Picture a leucine on an exposed loop, just ahead of a cluster of basic residues: an oily side chain with positive charge close by. A binder here has to satisfy both. The loop belongs to MftB, a bacterial chaperone involved in making the redox cofactor mycofactocin, and our binder is an antibody Fv with a heavy and a light chain. A prediction model supplies every structure and every binding outcome I describe; nothing here is measured.

The target, MftB: MNDFTEFSSFRLAEGIQVRREKFGLLFYNYRGPRIYFVPSKKLIDDDFFDGKQTIGQLIDSIQSEHALPRKKIEHSLKTIFQTLEDKGLING

The starting antibody, heavy chain then light: VH: EVQLVESGGGLVQPGGSLRLSCAASGYTPSYYNDNWVRQAPGKGLEWVGDIRHHTDKTNYNQNFKDRFTISRDKSKNTAYLQMNSLRAEDTAVYYCARGGYDDPRDELKFYWGQGTLVTVSS VL: DIQMTQSPSSLSASVGDRVTITCRASESVDNGIEDQLNWFQQKPGKAPKLLIYSADSLQSGVPSRFSGSGSGTDFTLTISSLQPEDFATYYCHQYLSGDMAFGQGTKVEIK

That leucine is L68. Beside it lie A67 and P69, then the basic stretch R70, K71 and K72. Q63, S64 and E65 sit on one side, and K22, F23 and the P39 to L43 segment also border the site. Antibody residues are numbered straight along each chain. Each trial is compared with the best design so far.

Trial 1 is heavy Y31R/Y101H. The pair is predicted to be strongly unfavorable for binding, so the start stays the best design so far. In the start, Y31 in CDR-H1 lies against target Q63 and S64, while Y101 in CDR-H3 covers A67, L68 and P69. The model can't place either replacement with confidence. Histidine is smaller and more polar than tyrosine, which may suit that oily patch less well, but the two mutations aren't separated.

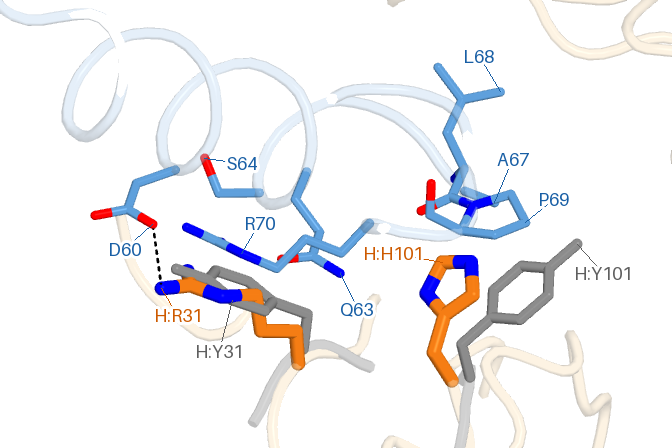
Heavy Y31R/Y101H, with the old side chains in gray, the new ones in orange and target residues, including Q63, S64, A67, L68 and P69, in blue. Here and below, any dashes link polar atoms that lie close in one sampled model; the text goes by what most predictions agree on, which may be fewer bonds.

Trial 2 is heavy Y31H/T55G. This variant's affinity for the target is estimated to be higher than that of the running best, a plain gain, and it becomes the best design so far. The contacts don't explain why. H31 keeps Q63 but loses S64. At position 55, in CDR-H2, threonine only grazes S64, and glycine makes no lasting contact at all. Neighboring heavy H54 lets go of S64 too.

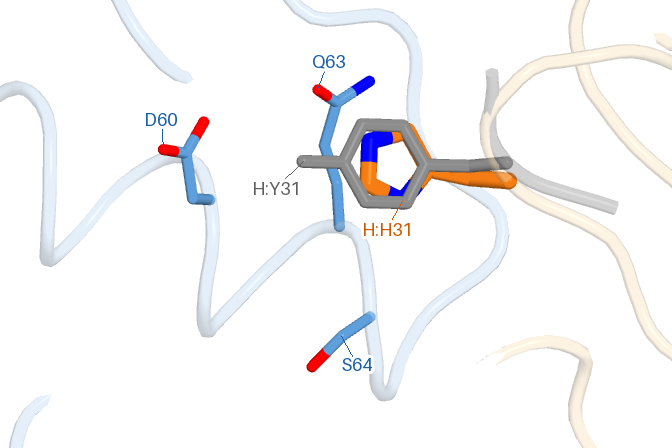
Heavy Y31H beside target residues D60, Q63 and S64.

Trial 3 is heavy Y101F/light N31Y. The binder's grip on the target is predicted to be greatly loosened, and the best design so far stands. Y101 covers A67, L68 and P69; light N31, in CDR-L1, lightly touches S40, K41, L43, H66 and L68. Neither new side chain has a trustworthy position. Tyrosine is much bulkier than asparagine and may crowd this spot, though Y101F could share the blame.

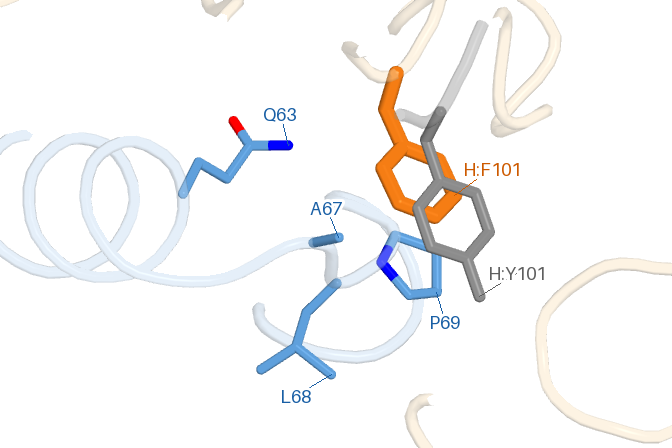
Heavy Y101F beside target residues Q63, A67, L68 and P69.

Trial 4 is heavy K57R/light Y95T. If I had to sum it up in a word, it'd be worse, and by a large predicted margin, so the mutations aren't kept. R57, in CDR-H2, preserves the salt bridge that K57 makes with target E65 and adds contact with it. Heavy R52 also picks up S64. Light Y95, in CDR-L3, lies against A67, and T95 only brushes it. Threonine is smaller and has no ring, so the likely cost is lost cover there.

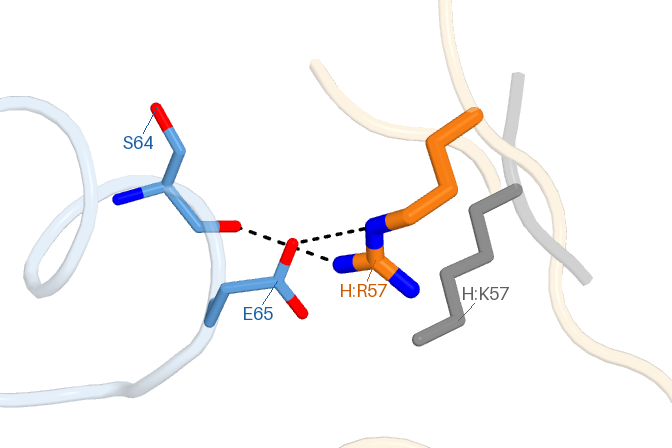
Heavy K57R beside target residues S64 and E65.

Trial 5 is heavy D103Y/light I33L. Its predicted affinity trails that of the running best, plainly rather than drastically, and the best design so far is unchanged. In CDR-H3, D103 hardly meets Q63, whereas Y103 lies against R70. Heavy P104 and D106 gain hydrogen bonds to K71. Over in CDR-L1, I33 touches L43, L68, K72, I73 and S76; L33 gives up K72 and S76. Leucine is just as oily but differently branched, so it may fill this pocket less completely.

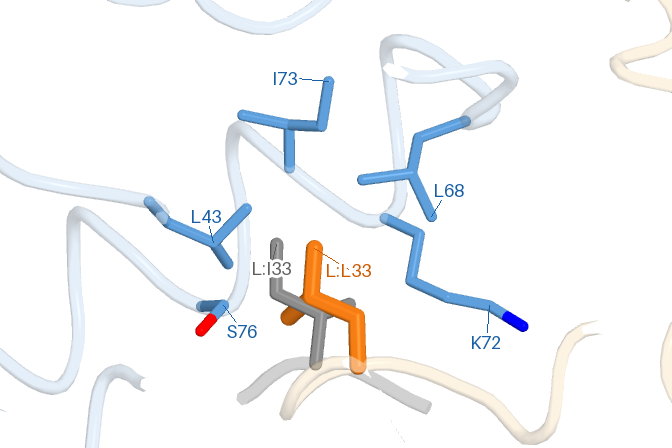
Light I33L beside target residues L43, L68, K72, I73 and S76.

Trial 6 is light Y95H/S97G. The pair is predicted to be very unfavorable for binding, and the design goes no further. H95 only skims A67, where Y95 rests firmly. The side chain of S97, also in CDR-L3, hydrogen-bonds to the backbone of E65; glycine has no side chain to do that, which probably hurts. Heavy R52 trades its own hydrogen bond to E65's backbone for a salt bridge with E65.

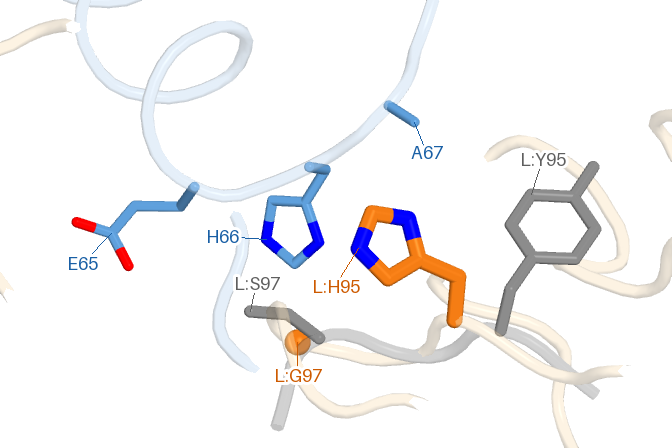
Light Y95H/S97G beside target residues E65, H66 and A67.

Trial 7 is heavy D106W/light I33L. This variant's affinity for the target is estimated to be far lower than that of the running best, which therefore stays. D106, in CDR-H3, sits against P69 and K71, and I33 fills its pocket as before. Neither replacement is placed reliably. Tryptophan removes a negative charge next to basic K71, a plausible loss, but I33L comes along with it, so the blame can't be assigned.

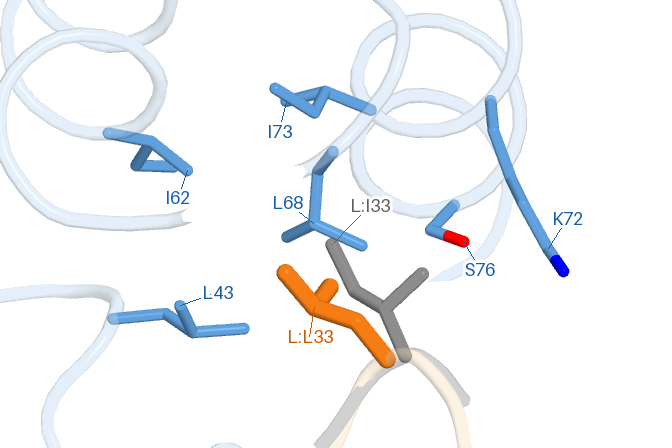
Light I33L, laid onto the earlier design's pose, beside target residues L43, L68, K72, I73 and S76.

Trial 8 is heavy K57R/light E34I. The binder's grip on the target is predicted to be loosened, a plain loss, and the best design so far holds. R57 keeps the salt bridge with E65. E34, in CDR-L1, contacts L68 and forms a salt bridge with K72; I34 touches both but has no charge to offer K72, and that probably matters. Light N31 gains L43 and L96 gains H66, while D30 loses its backbone hydrogen bond to K41 and I33 loses L68 and S76.

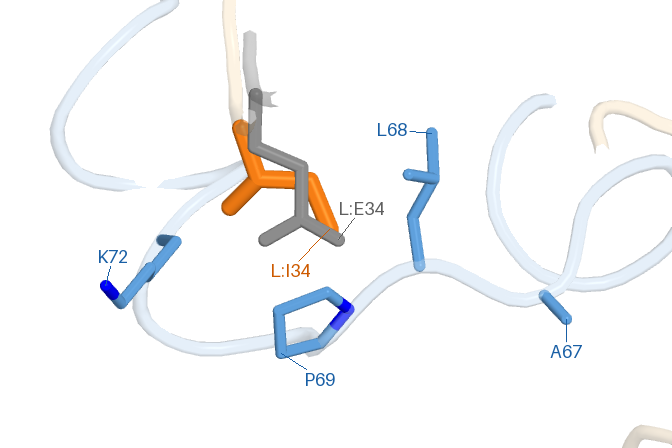
Light E34I beside target residues A67, L68, P69 and K72.

Trial 9 is heavy R52K/Y101F. In a word, it'd be worse, a plain predicted loss, and it isn't carried forward. F101 retains all three of Y101's neighbors, A67, L68 and P69. K52 still lies against E65 but loses the side-chain hydrogen bond that R52 makes to E65's backbone. That's the only visible change, and it may not be the whole story.

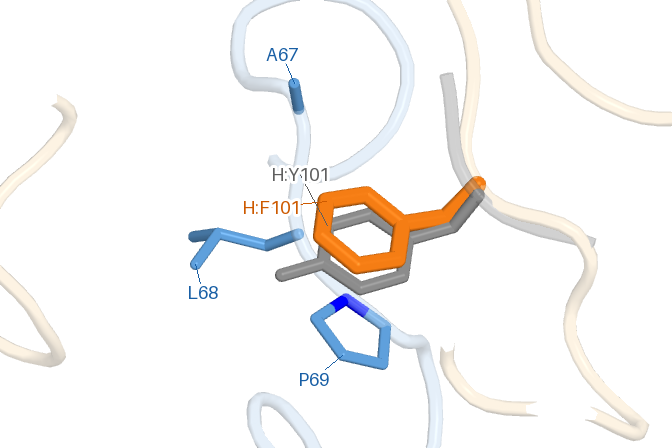
Heavy Y101F beside target residues A67, L68 and P69.

Trial 10 is light G32F/Q36F. Its predicted affinity trails that of the running best by a wide margin, so the best design so far remains. Both positions are in CDR-L1. G32 skims P39, S40, K41 and L43, and Q36 hydrogen-bonds through its side chain to the backbone of A67. Neither phenylalanine settles into a dependable position. At 36, phenylalanine can't replace that hydrogen bond, a likely part of the loss.

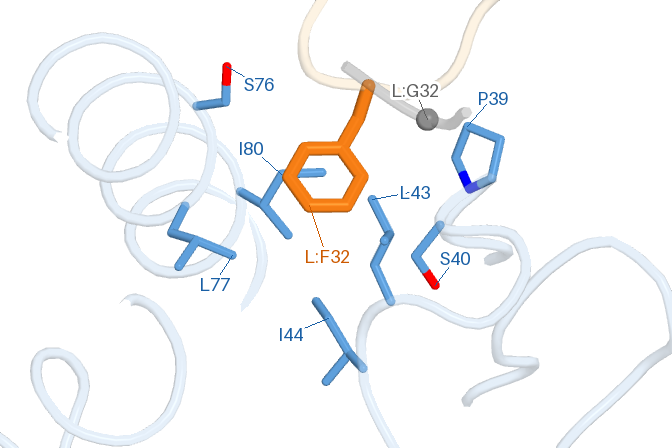
Light G32F beside target residues including P39, S40, L43 and S76.

Trial 11 is light D30F/E34D. The pair is predicted to be favorable for binding, a plain gain, and it becomes the best design so far. F30 gives up D30's backbone hydrogen bond to K41 and lightly touches P39 and K41. D34 lets go of L68 but keeps the salt bridge with K72, as its negative charge would allow. Nearby, light E27 now reaches F23 and forms a salt bridge with K41, and S97 meets H66. Which mutation helps more is unknown.

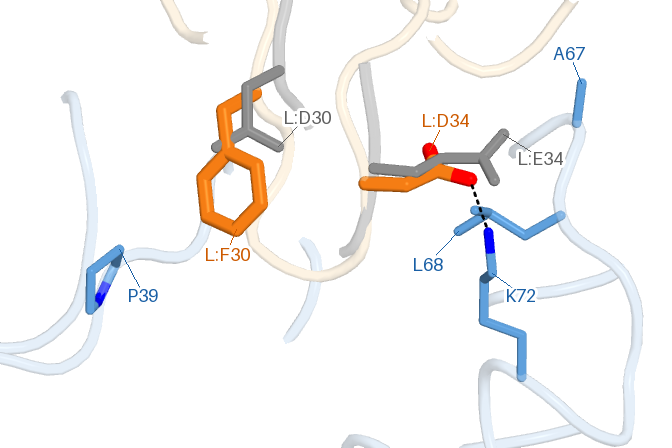
Light D30F/E34D beside target residues P39, A67, L68 and K72.

Trial 12 is heavy R52K/light Y95V. This variant's affinity for the target is estimated to be far lower than that of the running best, so it's set aside. K52 stays against E65 and hydrogen-bonds to its backbone. V95, however, has no lasting contact with the target where Y95 covers A67, and light E27 loses F23. Valine is smaller and lacks the aromatic ring, so lost cover is again a reasonable guess.

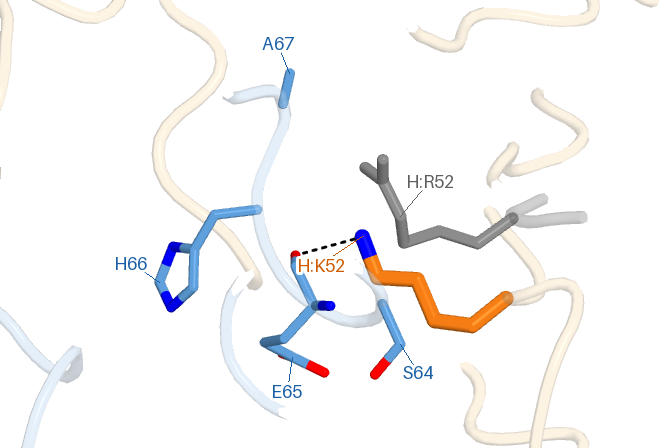
Heavy R52K beside target residues S64, E65, H66 and A67.

Trial 13 is heavy G55T/light S97T. The binder's grip on the target is predicted to be tightened, plainly, and this is now the best design so far. T55, the starting residue at that position, returns to graze S64 and E65. T97 keeps the hydrogen bond to E65's backbone and adds one to H66. Heavy R52 also gains H66. Threonine retains serine's hydroxyl, which fits the preserved bond, though either mutation could be behind the gain.

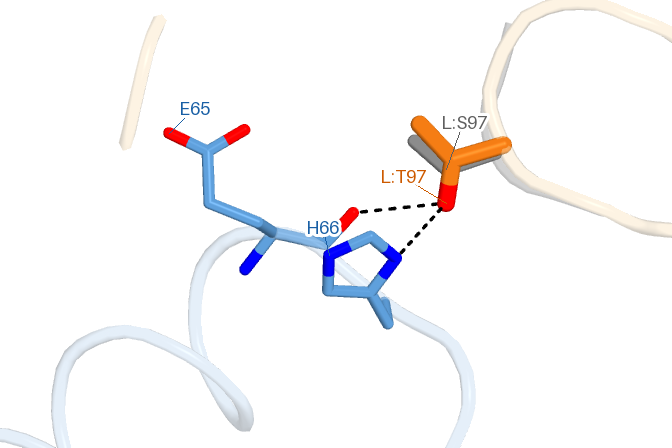
Light S97T beside target residues E65 and H66.

Trial 14 is heavy T55S/light D34S. In a word, it'd be worse, with a large predicted drop, and the best design so far stays put. S55 still grazes E65. S34 only skims L68 and K72, and the salt bridge is gone; a neutral serine can't supply the charge K72 pairs with, a probable cost. T97 gains contact with H66, but heavy H31 loses S64 and light Q36 loses its hydrogen bond to A67.

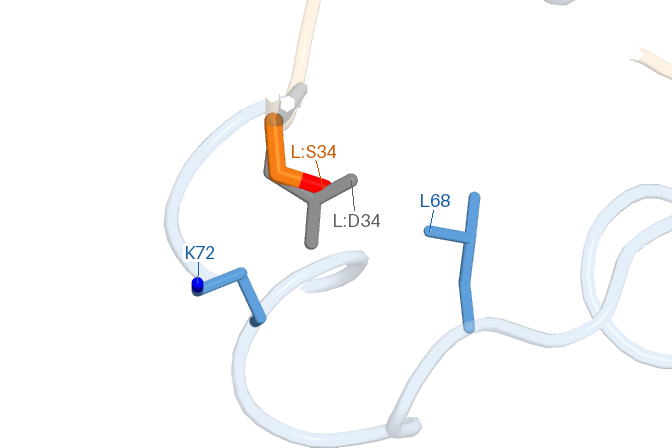
Light D34S beside target residues L68 and K72.

Trial 15 is light E27Q/N31Y. Its predicted affinity falls far short of the running best, which is kept. E27 forms salt bridges with K22 and K41 and lies against F23, while N31 shares a backbone-to-backbone hydrogen bond with K41. Neither new side chain can be placed with confidence. Glutamine carries no charge for those two lysines, which may contribute, but N31Y changes at the same time.

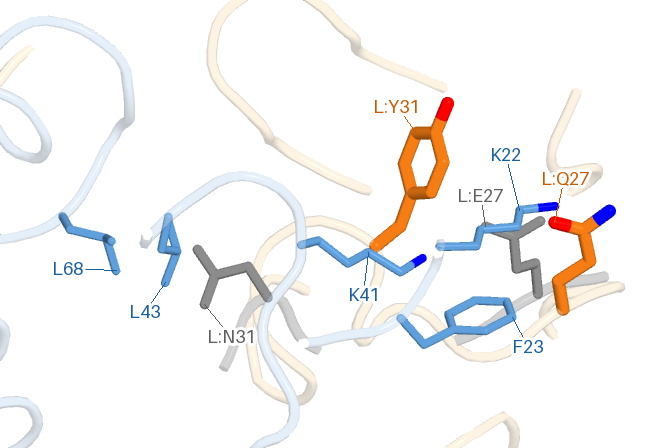
Light E27Q/N31Y, laid onto the earlier design's pose, beside target residues K22, F23, K41, L43 and L68.

Trial 16 is light N31Q/L96K. The pair is predicted to be highly unfavorable for binding, and the best design so far is retained. N31 has its backbone hydrogen bond with K41, and L96, in CDR-L3, rests against that same lysine. The model is unsure where either replacement goes. K96 would bring a positive charge toward another one, a likely source of repulsion, though N31Q isn't ruled out.

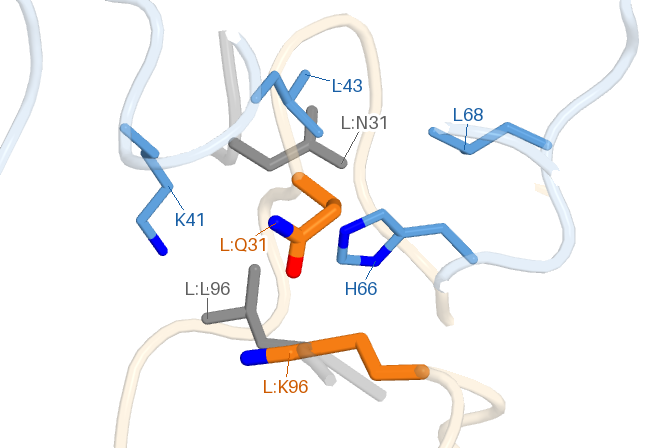
Light N31Q/L96K beside target residues K41, L43, H66 and L68.

So the overall best is the design from trial 13. It differs from the start by heavy Y31H and light D30F, E34D and S97T, and it's predicted to bind far better, with a confidently modelled interface.

The final antibody, heavy chain then light: VH: EVQLVESGGGLVQPGGSLRLSCAASGYTPSHYNDNWVRQAPGKGLEWVGDIRHHTDKTNYNQNFKDRFTISRDKSKNTAYLQMNSLRAEDTAVYYCARGGYDDPRDELKFYWGQGTLVTVSS VL: DIQMTQSPSSLSASVGDRVTITCRASESVFNGIDDQLNWFQQKPGKAPKLLIYSADSLQSGVPSRFSGSGSGTDFTLTISSLQPEDFATYYCHQYLTGDMAFGQGTKVEIK

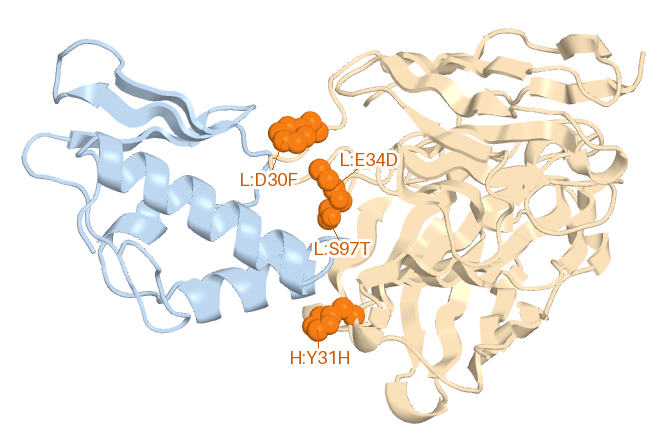
The whole final complex, with the target in pale blue, the binder in pale orange, and the side chains that differ from the start as orange spheres.

What does this target want from a binder? Around L68, the predictions favor keeping heavy Y101 over A67, L68 and P69, and light I33 in the pocket lined by L43, L68 and I73. Even close substitutes, phenylalanine and leucine, appear only in losing pairs. Light Y95 looks like a place for a large aromatic: threonine, histidine and valine all lose cover on A67.

For the basic residues, they favor negative charge. Light 34 wants an acid facing K72, with aspartate in the best design and both neutral replacements in losing pairs. Light E27 facing K22 and K41, and heavy D106 near K71, follow the same logic on thinner evidence. Avoid adding positive charge beside K41.

E65 calls for the opposite: heavy K57 and R52 supply positive charge, and arginine at 57 or lysine at 52 shows no advantage. Light 97 wants a small side chain with a hydroxyl, not glycine, and light Q36 is best left able to hydrogen-bond to A67's backbone. Light N31 is best left alone, since tyrosine and glutamine there both come with large losses.

Heavy H31 and light F30 belong to the best design, but their contacts don't say why they'd help. And since every trial changes two residues at once, these remain preferences of the predictions, not proven effects of single mutations.